The target is a GIY-YIG nuclease superfamily protein from Hyphomicrobiales.

Target sequence: MDGAYVYILKCADGSYYAGTARDGLQRRVDEHNAGSFGGYTALRRPVALVFSQWFERVTDAIAAERQIKGWSRAKRKL

Starting nanobody (VHH), numbered sequentially along the chain: DVQLVESGGGLVQPGGSLRLSCAASESIISTYSFAWYRQGPGEQRELVAVIFRGDDTLYADSVKGRFTISRDNAKNMVYLLMSNLRPEDTAVYYCNRQPITPWGQGTQVTVSS

Predicted structure:
């Protein structure tokens, strides 16, 4: 078992958060909404899962997450 | 099972434009998010653009201002309009949707003088 999801949450203020999860993607979303991670998403609850992608290699998922986190949300094209 | 078929690739000179298409085998109206990825020779597959269910979009910094992702729900199509292409955009391009969908064969884009 060597894969993971990359995922994107839409926060209540319309901003986006990216993360990775090896499994239990819905559990991870529930933890964000319970405030268990604190920080960005806890202050912007509720959050909703809007994108996920499974990668067979966890290193690919981590690379995708880093790429997304490097994007400025203020620079998104709308 | 939903299958996605990429097309529209080809050989183009630097500065040129191409529009890639992603056709779904079933109706996938506005209930899904879609993404385009690309993979250059010897590289990991990289995320290029995302279109969310509400039609918000995100782009990789390397393509921002040059690429536009869009969808046509009536035609069941997702597009990637690529402008001002550079040699570093050379890659096989893939579309995909959430939840897990098998990767298609992709469409080759080659930017070369």
């Amino acid at each position: 078992m060597d894969g993971a999801y990359v995922y994107i949450l839409k926060c209540a203020d319309g901003s986006y958060y990216a993360g990775t999860a090896r499994d239990g993607l819905q559990r991870r979303v529930d933890e964000h909404n319970a405030g268990s991670f604190g920080g960005y998403t806890a202050l912007r609850r509720p959050v909703a899962l809007v994108f996920s992608q499974w990668f067979e290699r966890v290193t690919d998922a981590i690379a995708a997450e880093r790429q997304i986190k490097g994007w400025s949300r203020a620079k998104r094209k709308l | 099972d939903v299958q996605l078929v990429e097309s529209g690739g080809g050989l183009v000179q630097p500065g040129g434009s191409l529009r890639l298409s992603c056709a779904a085998s079933e109706s996938i109206i506005s209930t899904y998010s879609f993404a385009w990825y690309r993979q250059g020779p010897g590289e990991q597959r990289e995320l290029v653009a995302v279109i969310f269910r509400g039609d918000d979009t995100l782009y990789a910094d390397s393509v921002k201002g040059r690429f536009t992702i869009s969808r046509d729900n009536a035609k069941n199509m997702v597009y990637l309009l690529m402008s001002n292409l550079r040699p570093e955009d050379t890659a096989v391009y893939y579309c995909n949707r959430q939840p897990i969908t098998p990767w298609g064969q992709g469409t080759q884009v080659t930017v070369s003088s």

All structures and binding outcomes here are computed predictions, and none comes from an experiment.

Design 1 applies F52V+Q98G to the starting nanobody, the initial reference. In CDR2, Phe52 rests against the target's Ile8, Tyr16, Val50 and Phe51. In CDR3, Gln98 contacts target Phe51 and Ser52 and hydrogen-bonds to the Ser52 backbone. The pair is predicted to enhance affinity and becomes the reference. Val52 keeps only target Val50 and Gly98 makes little contact, but binder Ser33 now meets target Phe51, and binder Pro99 meets target Tyr5 and Ser52. Smaller side chains may let their neighbors settle closer, though neither change is tested alone.

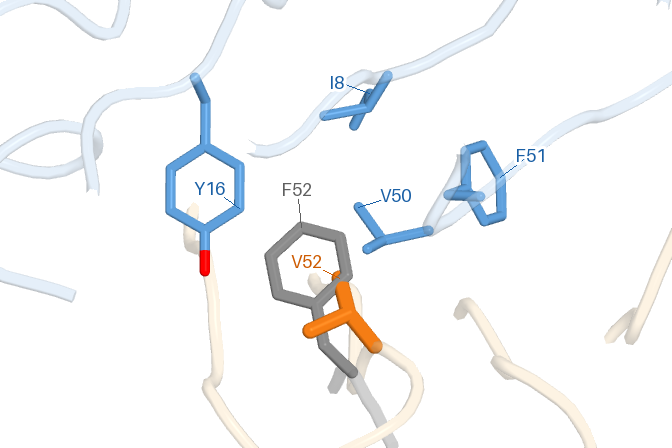
F52V beside target Ile8, Tyr16, Val50 and Phe51, with the old side chain in gray, the new one in orange and target residues in blue. Only one of the repeated predictions is pictured each time, with dashes for its possible hydrogen bonds; the text counts only contacts that most of the models share.

Design 2 is T57P+L58E+G98P. In CDR2, Thr57 has no lasting contact, while Leu58 lies against target Tyr16, Trp71 and Lys75. Gly98 grazes target Ser52 and Gln53. With these changes, predicted affinity falls sharply, and the reference stays. No reliable binding pose emerges. A carboxylate may suit the aromatic patch poorly, and either proline could distort the backbone.

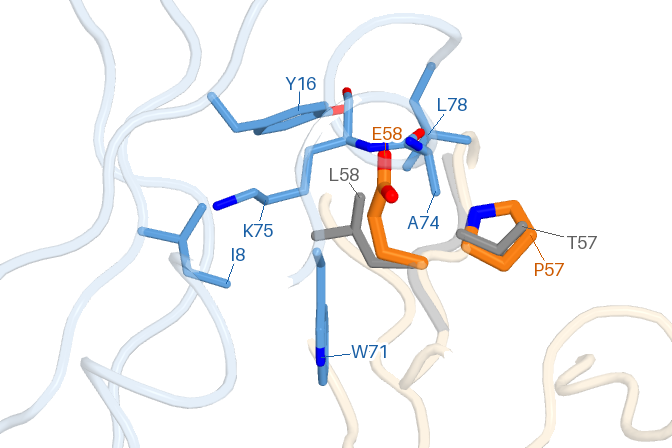
L58E and T57P, overlaid on the earlier design's pose, near target Tyr16, Trp71 and Lys75.

Design 3 makes the single change G98T, at the glycine that skims target Ser52 and Gln53. The nanobody becomes a weaker binder in the prediction, so Gly98 stays. The model cannot place this design with confidence. The loop may need glycine's small size or backbone freedom beside the target strand, which would fit the results with glutamine and proline too.

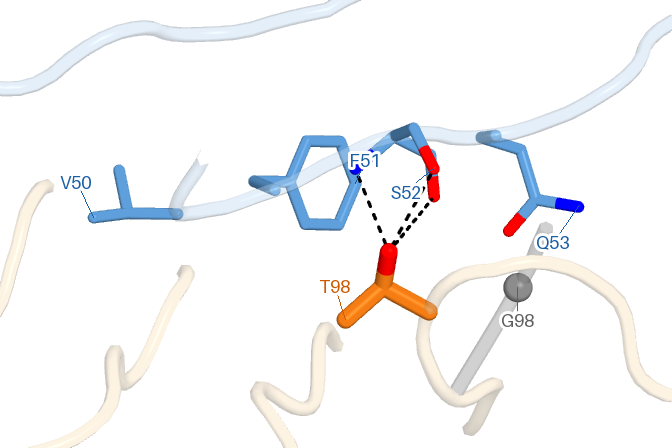
G98T near target Phe51, Ser52 and Gln53.

Design 4 is S33T+P99L+I100F. Ser33, in CDR1, hydrogen-bonds to the target's Val50 backbone and touches its Phe51. In CDR3, Pro99 contacts target Tyr5 and Ser52 and pairs its backbone with that of Trp54, which binder Ile100 also touches. Swap these in and the binder is expected to end up weaker, so they are dropped. Thr33 keeps the serine's contacts, Leu99 forms backbone hydrogen bonds with target Ser52 and Trp54, and Phe100 meets Tyr5 and Trp54. Losing the proline's packing and binder Leu58's contact with target Lys75 may matter, but the contacts give no clear explanation.

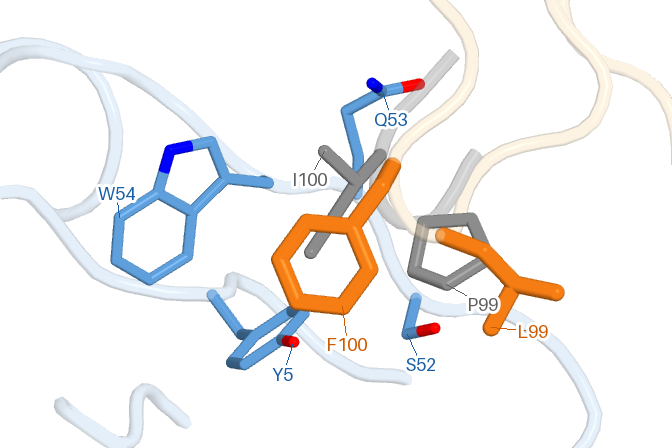
P99L and I100F beside target Tyr5, Ser52 and Trp54.

Design 5 carries S33D alone, replacing the serine that bonds to the target's Val50 backbone and touches Phe51. The predicted affinity check comes back down, and the reference is unchanged. Asp33 lies against both target residues without the hydrogen bond. The likely cost is a larger, charged group held against a nonpolar surface with no partner.

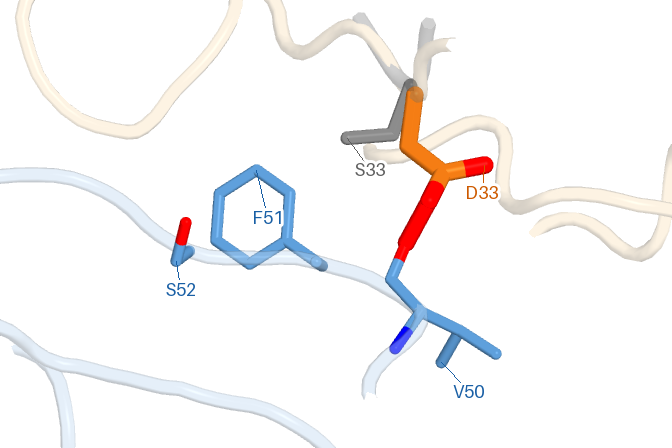
S33D next to target Val50, Phe51 and Ser52.

Design 6 is L58F+I100K. Leu58 contacts target Tyr16, Trp71 and Lys75, and Ile100 contacts target Trp54. This design is predicted to bind more strongly than the reference and replaces it. Phe58 sits against Tyr16 and Trp71, and Lys100 spans target Tyr5 and Trp54. Binder Ser33 and Gly98 gain hydrogen bonds to the target's Ser52 backbone, while binder Pro99 loses its contacts. Aromatic packing at 58 and a long, positively charged side chain against rings at 100 could each contribute.

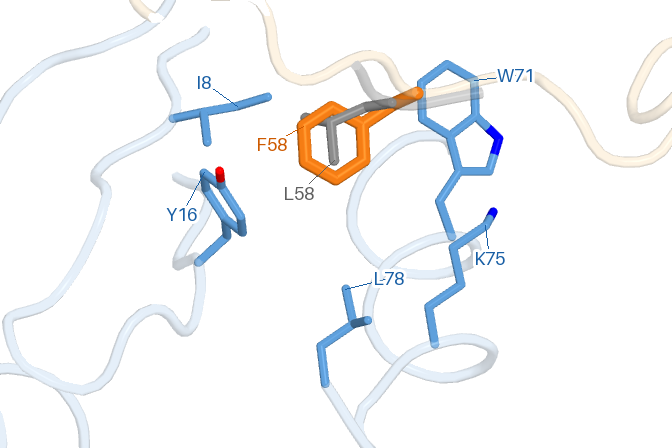
L58F among target Tyr16, Trp71, Lys75 and Leu78.

Design 7 is V50I, at a CDR2 valine that touches target Phe51 and Trp71. The change is predicted to improve affinity and is carried into the reference. Ile50 keeps both contacts and also reaches target Ile68. Its extra carbon probably fills spare room in this hydrophobic pocket.

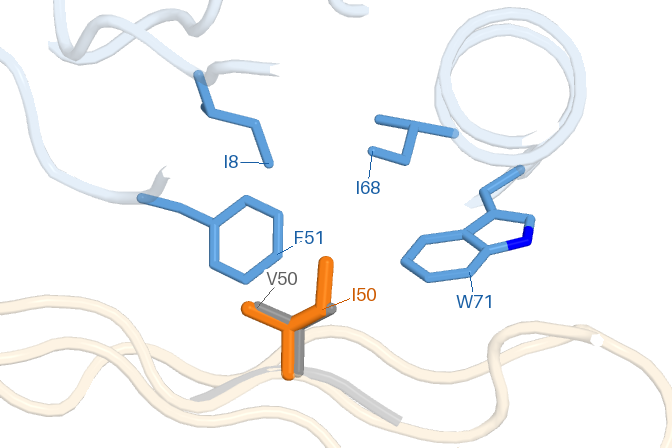
V50I among target Ile8, Phe51, Ile68 and Trp71.

Design 8 is S30R+S33G+R97G. Ser30, in CDR1, has no persistent contact, and Ser33 touches target Phe51 and bonds to the Ser52 backbone. The backbone of Arg97, in CDR3, hydrogen-bonds to target Gln53. When these go in, computed affinity rises, making this the reference. Arg30 stays off the target, and both glycines only brush it. Framework Trp103 gains contact with target Gln53, while binder Gly98 loses its bond to target Ser52. The contacts do not readily explain the gain, though the glycines may relieve crowding.

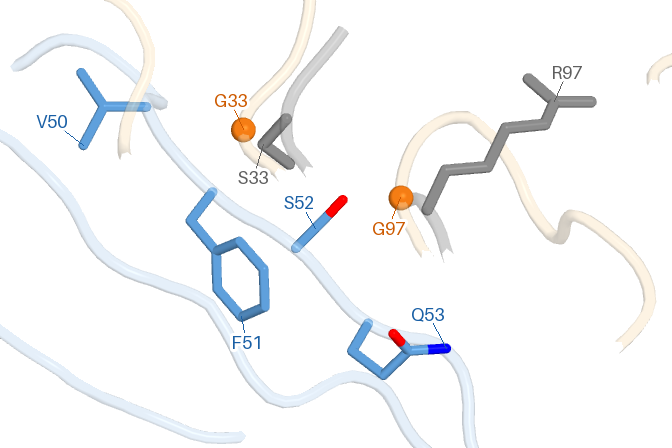
S33G and R97G along target Val50, Phe51, Ser52 and Gln53.

Design 9 is G33S+V52L. Gly33 grazes target Val50 and Phe51, and Val52 now contacts target Tyr16 and Val50. Once these are introduced, the modelled binder is weaker, and both are discarded. Ser33 regains target Phe51 and the Ser52 backbone bond, and Leu52 also reaches Phe51. Binder Arg53 bonds to the target's Leu49 backbone, but binder Asp56 stops packing against target Tyr16. The added contacts bring no benefit, perhaps because extra bulk here shifts CDR2.

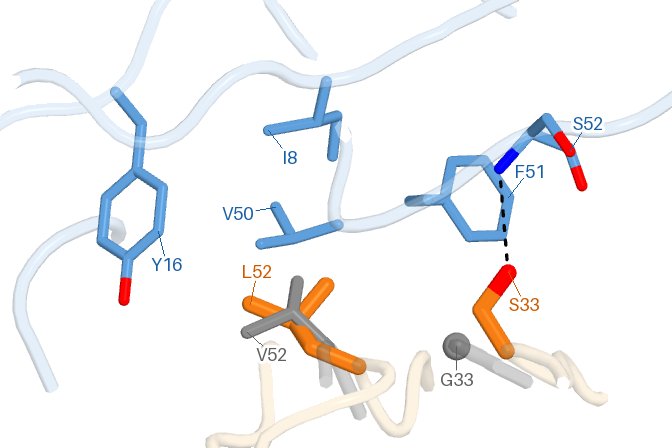
V52L and G33S beside target Tyr16, Val50, Phe51 and Ser52.

Design 10 is I50V+F58L+K100G. Ile50 contacts target Ile8, Phe51, Ile68 and Trp71; Phe58 contacts target Tyr16, Trp71 and Leu78; and Lys100 lies on target Tyr5 and Trp54. The binder ends up weaker by prediction, so the reference stands. Val50 loses Ile8 and Ile68, Leu58 trades Leu78 for Arg76, and Gly100 has no stable contact. A new salt bridge from binder Asp56 to target Lys10 apparently cannot offset the lost packing.

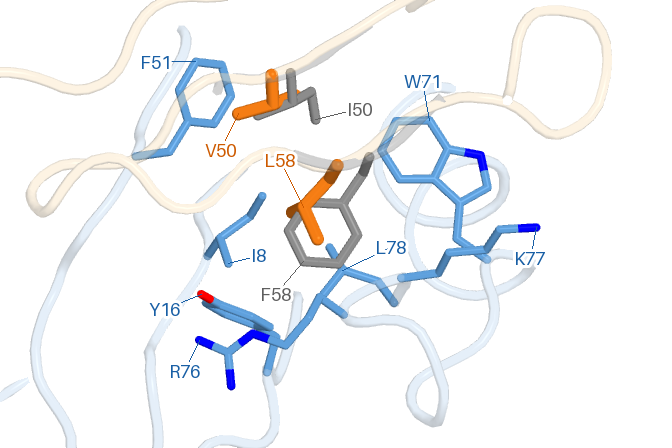
F58L and I50V near target Ile8, Tyr16, Phe51, Trp71 and Leu78.

Design 11 is G33I+G97N. Gly33 lightly touches target Val50 and Phe51, and Gly97 skims target Gln53. Predicted affinity is down by a wide margin, and both glycines are kept. No dependable pose is found. A branched side chain at 33 may crowd the target strand, but Asn97 could share the blame.

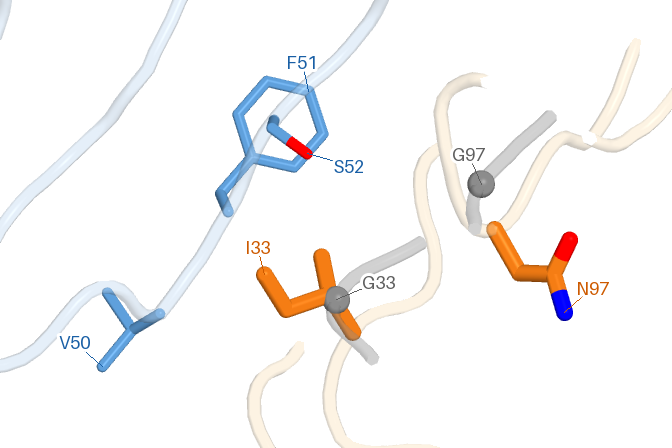
G33I and G97N near target Val50, Phe51 and Ser52.

Design 12 is Y59M, at a CDR2 tyrosine that only grazes target Trp71. It is predicted to bind about as strongly as the reference, which keeps Tyr59. Met59 makes the same marginal contact, suggesting that this side chain contributes little to the interface.

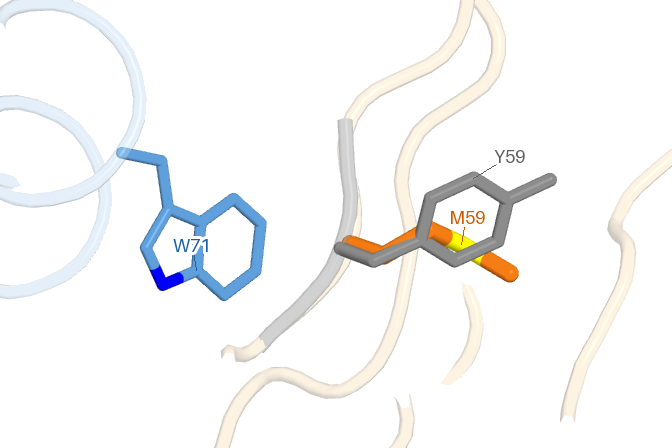
Y59M beside target Trp71.

Design 13 is G33M+R53L. Gly33 brushes target Val50 and Phe51. Arg53, in CDR2, rests on target Val50 and shares a backbone hydrogen bond with it. The pair is predicted to reduce affinity greatly and is not adopted. Met33 presses against target Val50 and Phe51, Leu53 preserves the arginine's contacts, and binder Asp56 gains a salt bridge to target Lys10. The contacts do not account for the drop, but bulk at 33 and the lost charge at 53 are both plausible causes.

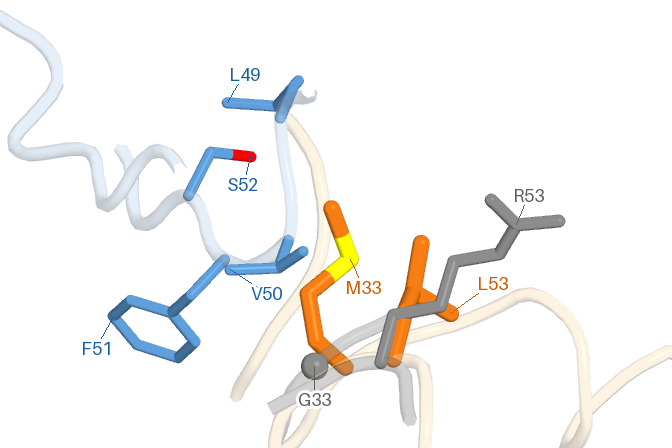
G33M and R53L along target Leu49, Val50, Phe51 and Ser52.

Design 14 is R53M+N96I. Binder Arg53 holds target Val50 through packing and a backbone bond, and Asn96, in CDR3, touches target Gln53. With these in place, expected affinity falls, and the reference is retained. Both new residues keep those contacts, but framework Tyr37 loses target Phe55 and framework Trp103 loses target Gln53. Branched Ile96 may disturb this cluster, although the loss of arginine could also matter.

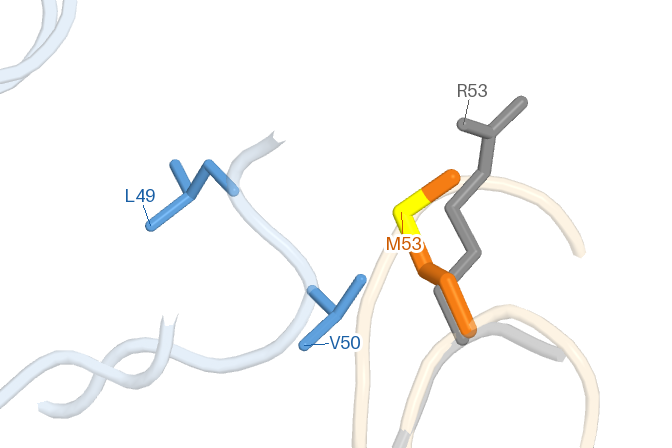
R53M next to target Leu49 and Val50.

Design 15 is I50Y+V52M+K100I. Ile50 sits among target Ile8, Phe51, Ile68 and Trp71, Val52 touches target Tyr16 and Val50, and Lys100 covers target Tyr5 and Trp54. The nanobody becomes a much weaker predicted binder, and all three changes are set aside. Tyr50 meets the same partners, Met52 adds target Ile8, and binder Gly98 bonds to target Ser52, but Ile100 has no lasting contact. The larger side chains may overfill the hydrophobic patch while CDR3 loses an anchor.

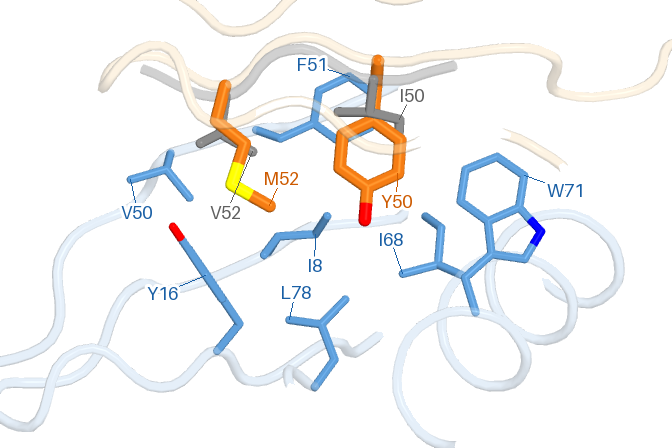
I50Y and V52M among target Ile8, Tyr16, Phe51, Ile68 and Trp71.

Design 16 is F58L+G97R. Phe58 lies against target Tyr16, Trp71 and Leu78, and Gly97 skims target Gln53. Swap these in and the binder is predicted to be weaker, leaving the reference in place. Leu58 exchanges Leu78 for Lys75. Binder Arg97 and Gly98 form backbone hydrogen bonds to target Gln53 and Ser52, respectively. Binder Asp56 gains a salt bridge to target Lys10 but loses packing on Tyr16, and binder Lys100 loses target Tyr5. As in design 10, new polar contacts seem not to repay lost packing.

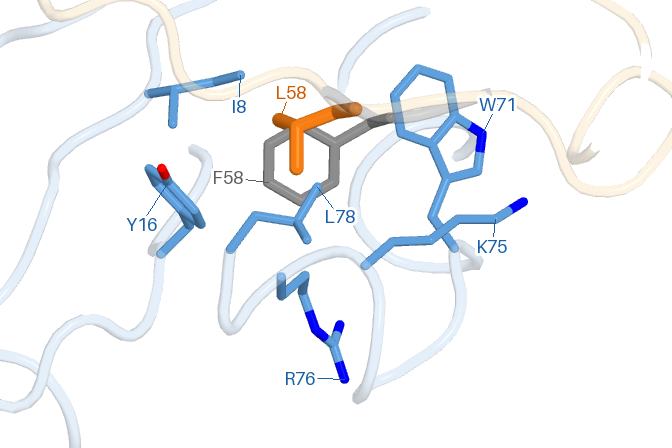
F58L near target Tyr16, Trp71, Lys75 and Leu78.

The best overall is design 8, which carries S30R+S33G+V50I+F52V+L58F+R97G+Q98G+I100K. Its interface is modelled with confidence, and it is predicted to bind far better than the starting nanobody.

Final sequence: DVQLVESGGGLVQPGGSLRLSCAASESIIRTYGFAWYRQGPGEQRELVAIIVRGDDTFYADSVKGRFTISRDNAKNMVYLLMSNLRPEDTAVYYCNGGPKTPWGQGTQVTVSS

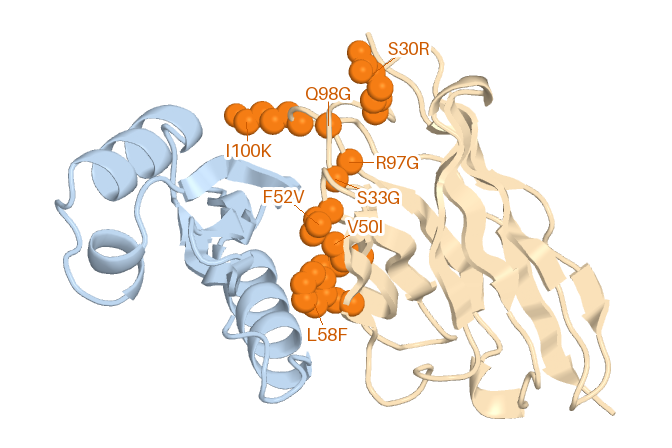
The final complex, with the target in pale blue, the binder in pale orange and side chains that differ from the start as orange spheres.

The predictions favor a binder that covers the target's hydrophobic patch of Ile8, Tyr16, Phe51, Ile68 and Trp71 with side chains of the right size. On the binder, that means isoleucine at 50, a compact valine at 52 and phenylalanine at 58, supported by Ala35, Leu47 and Ala60. Along the target strand from Val50 to Phe55, they favor glycine at binder positions 33, 97 and 98, with Lys100 lying across target Tyr5 and Trp54. Only the preferences for Ile50 and Gly98 are backed by single changes; the others come from combinations.

The favored design also keeps binder Arg53 against target Val50, binder Asp56 bonded to target Tyr16 and Arg76, and binder Tyr37, Asn96 and Trp103 around target Gln53. Binder position 59 tolerates methionine. The predictions disfavor aspartate at 33 and threonine at 98, as well as combinations that put bulk at 33, 50 or 52, make 53 nonpolar, or bring glutamate to 58 with prolines at 57 and 98. Throughout, a close fit appears to count for more than additional hydrogen bonds or salt bridges.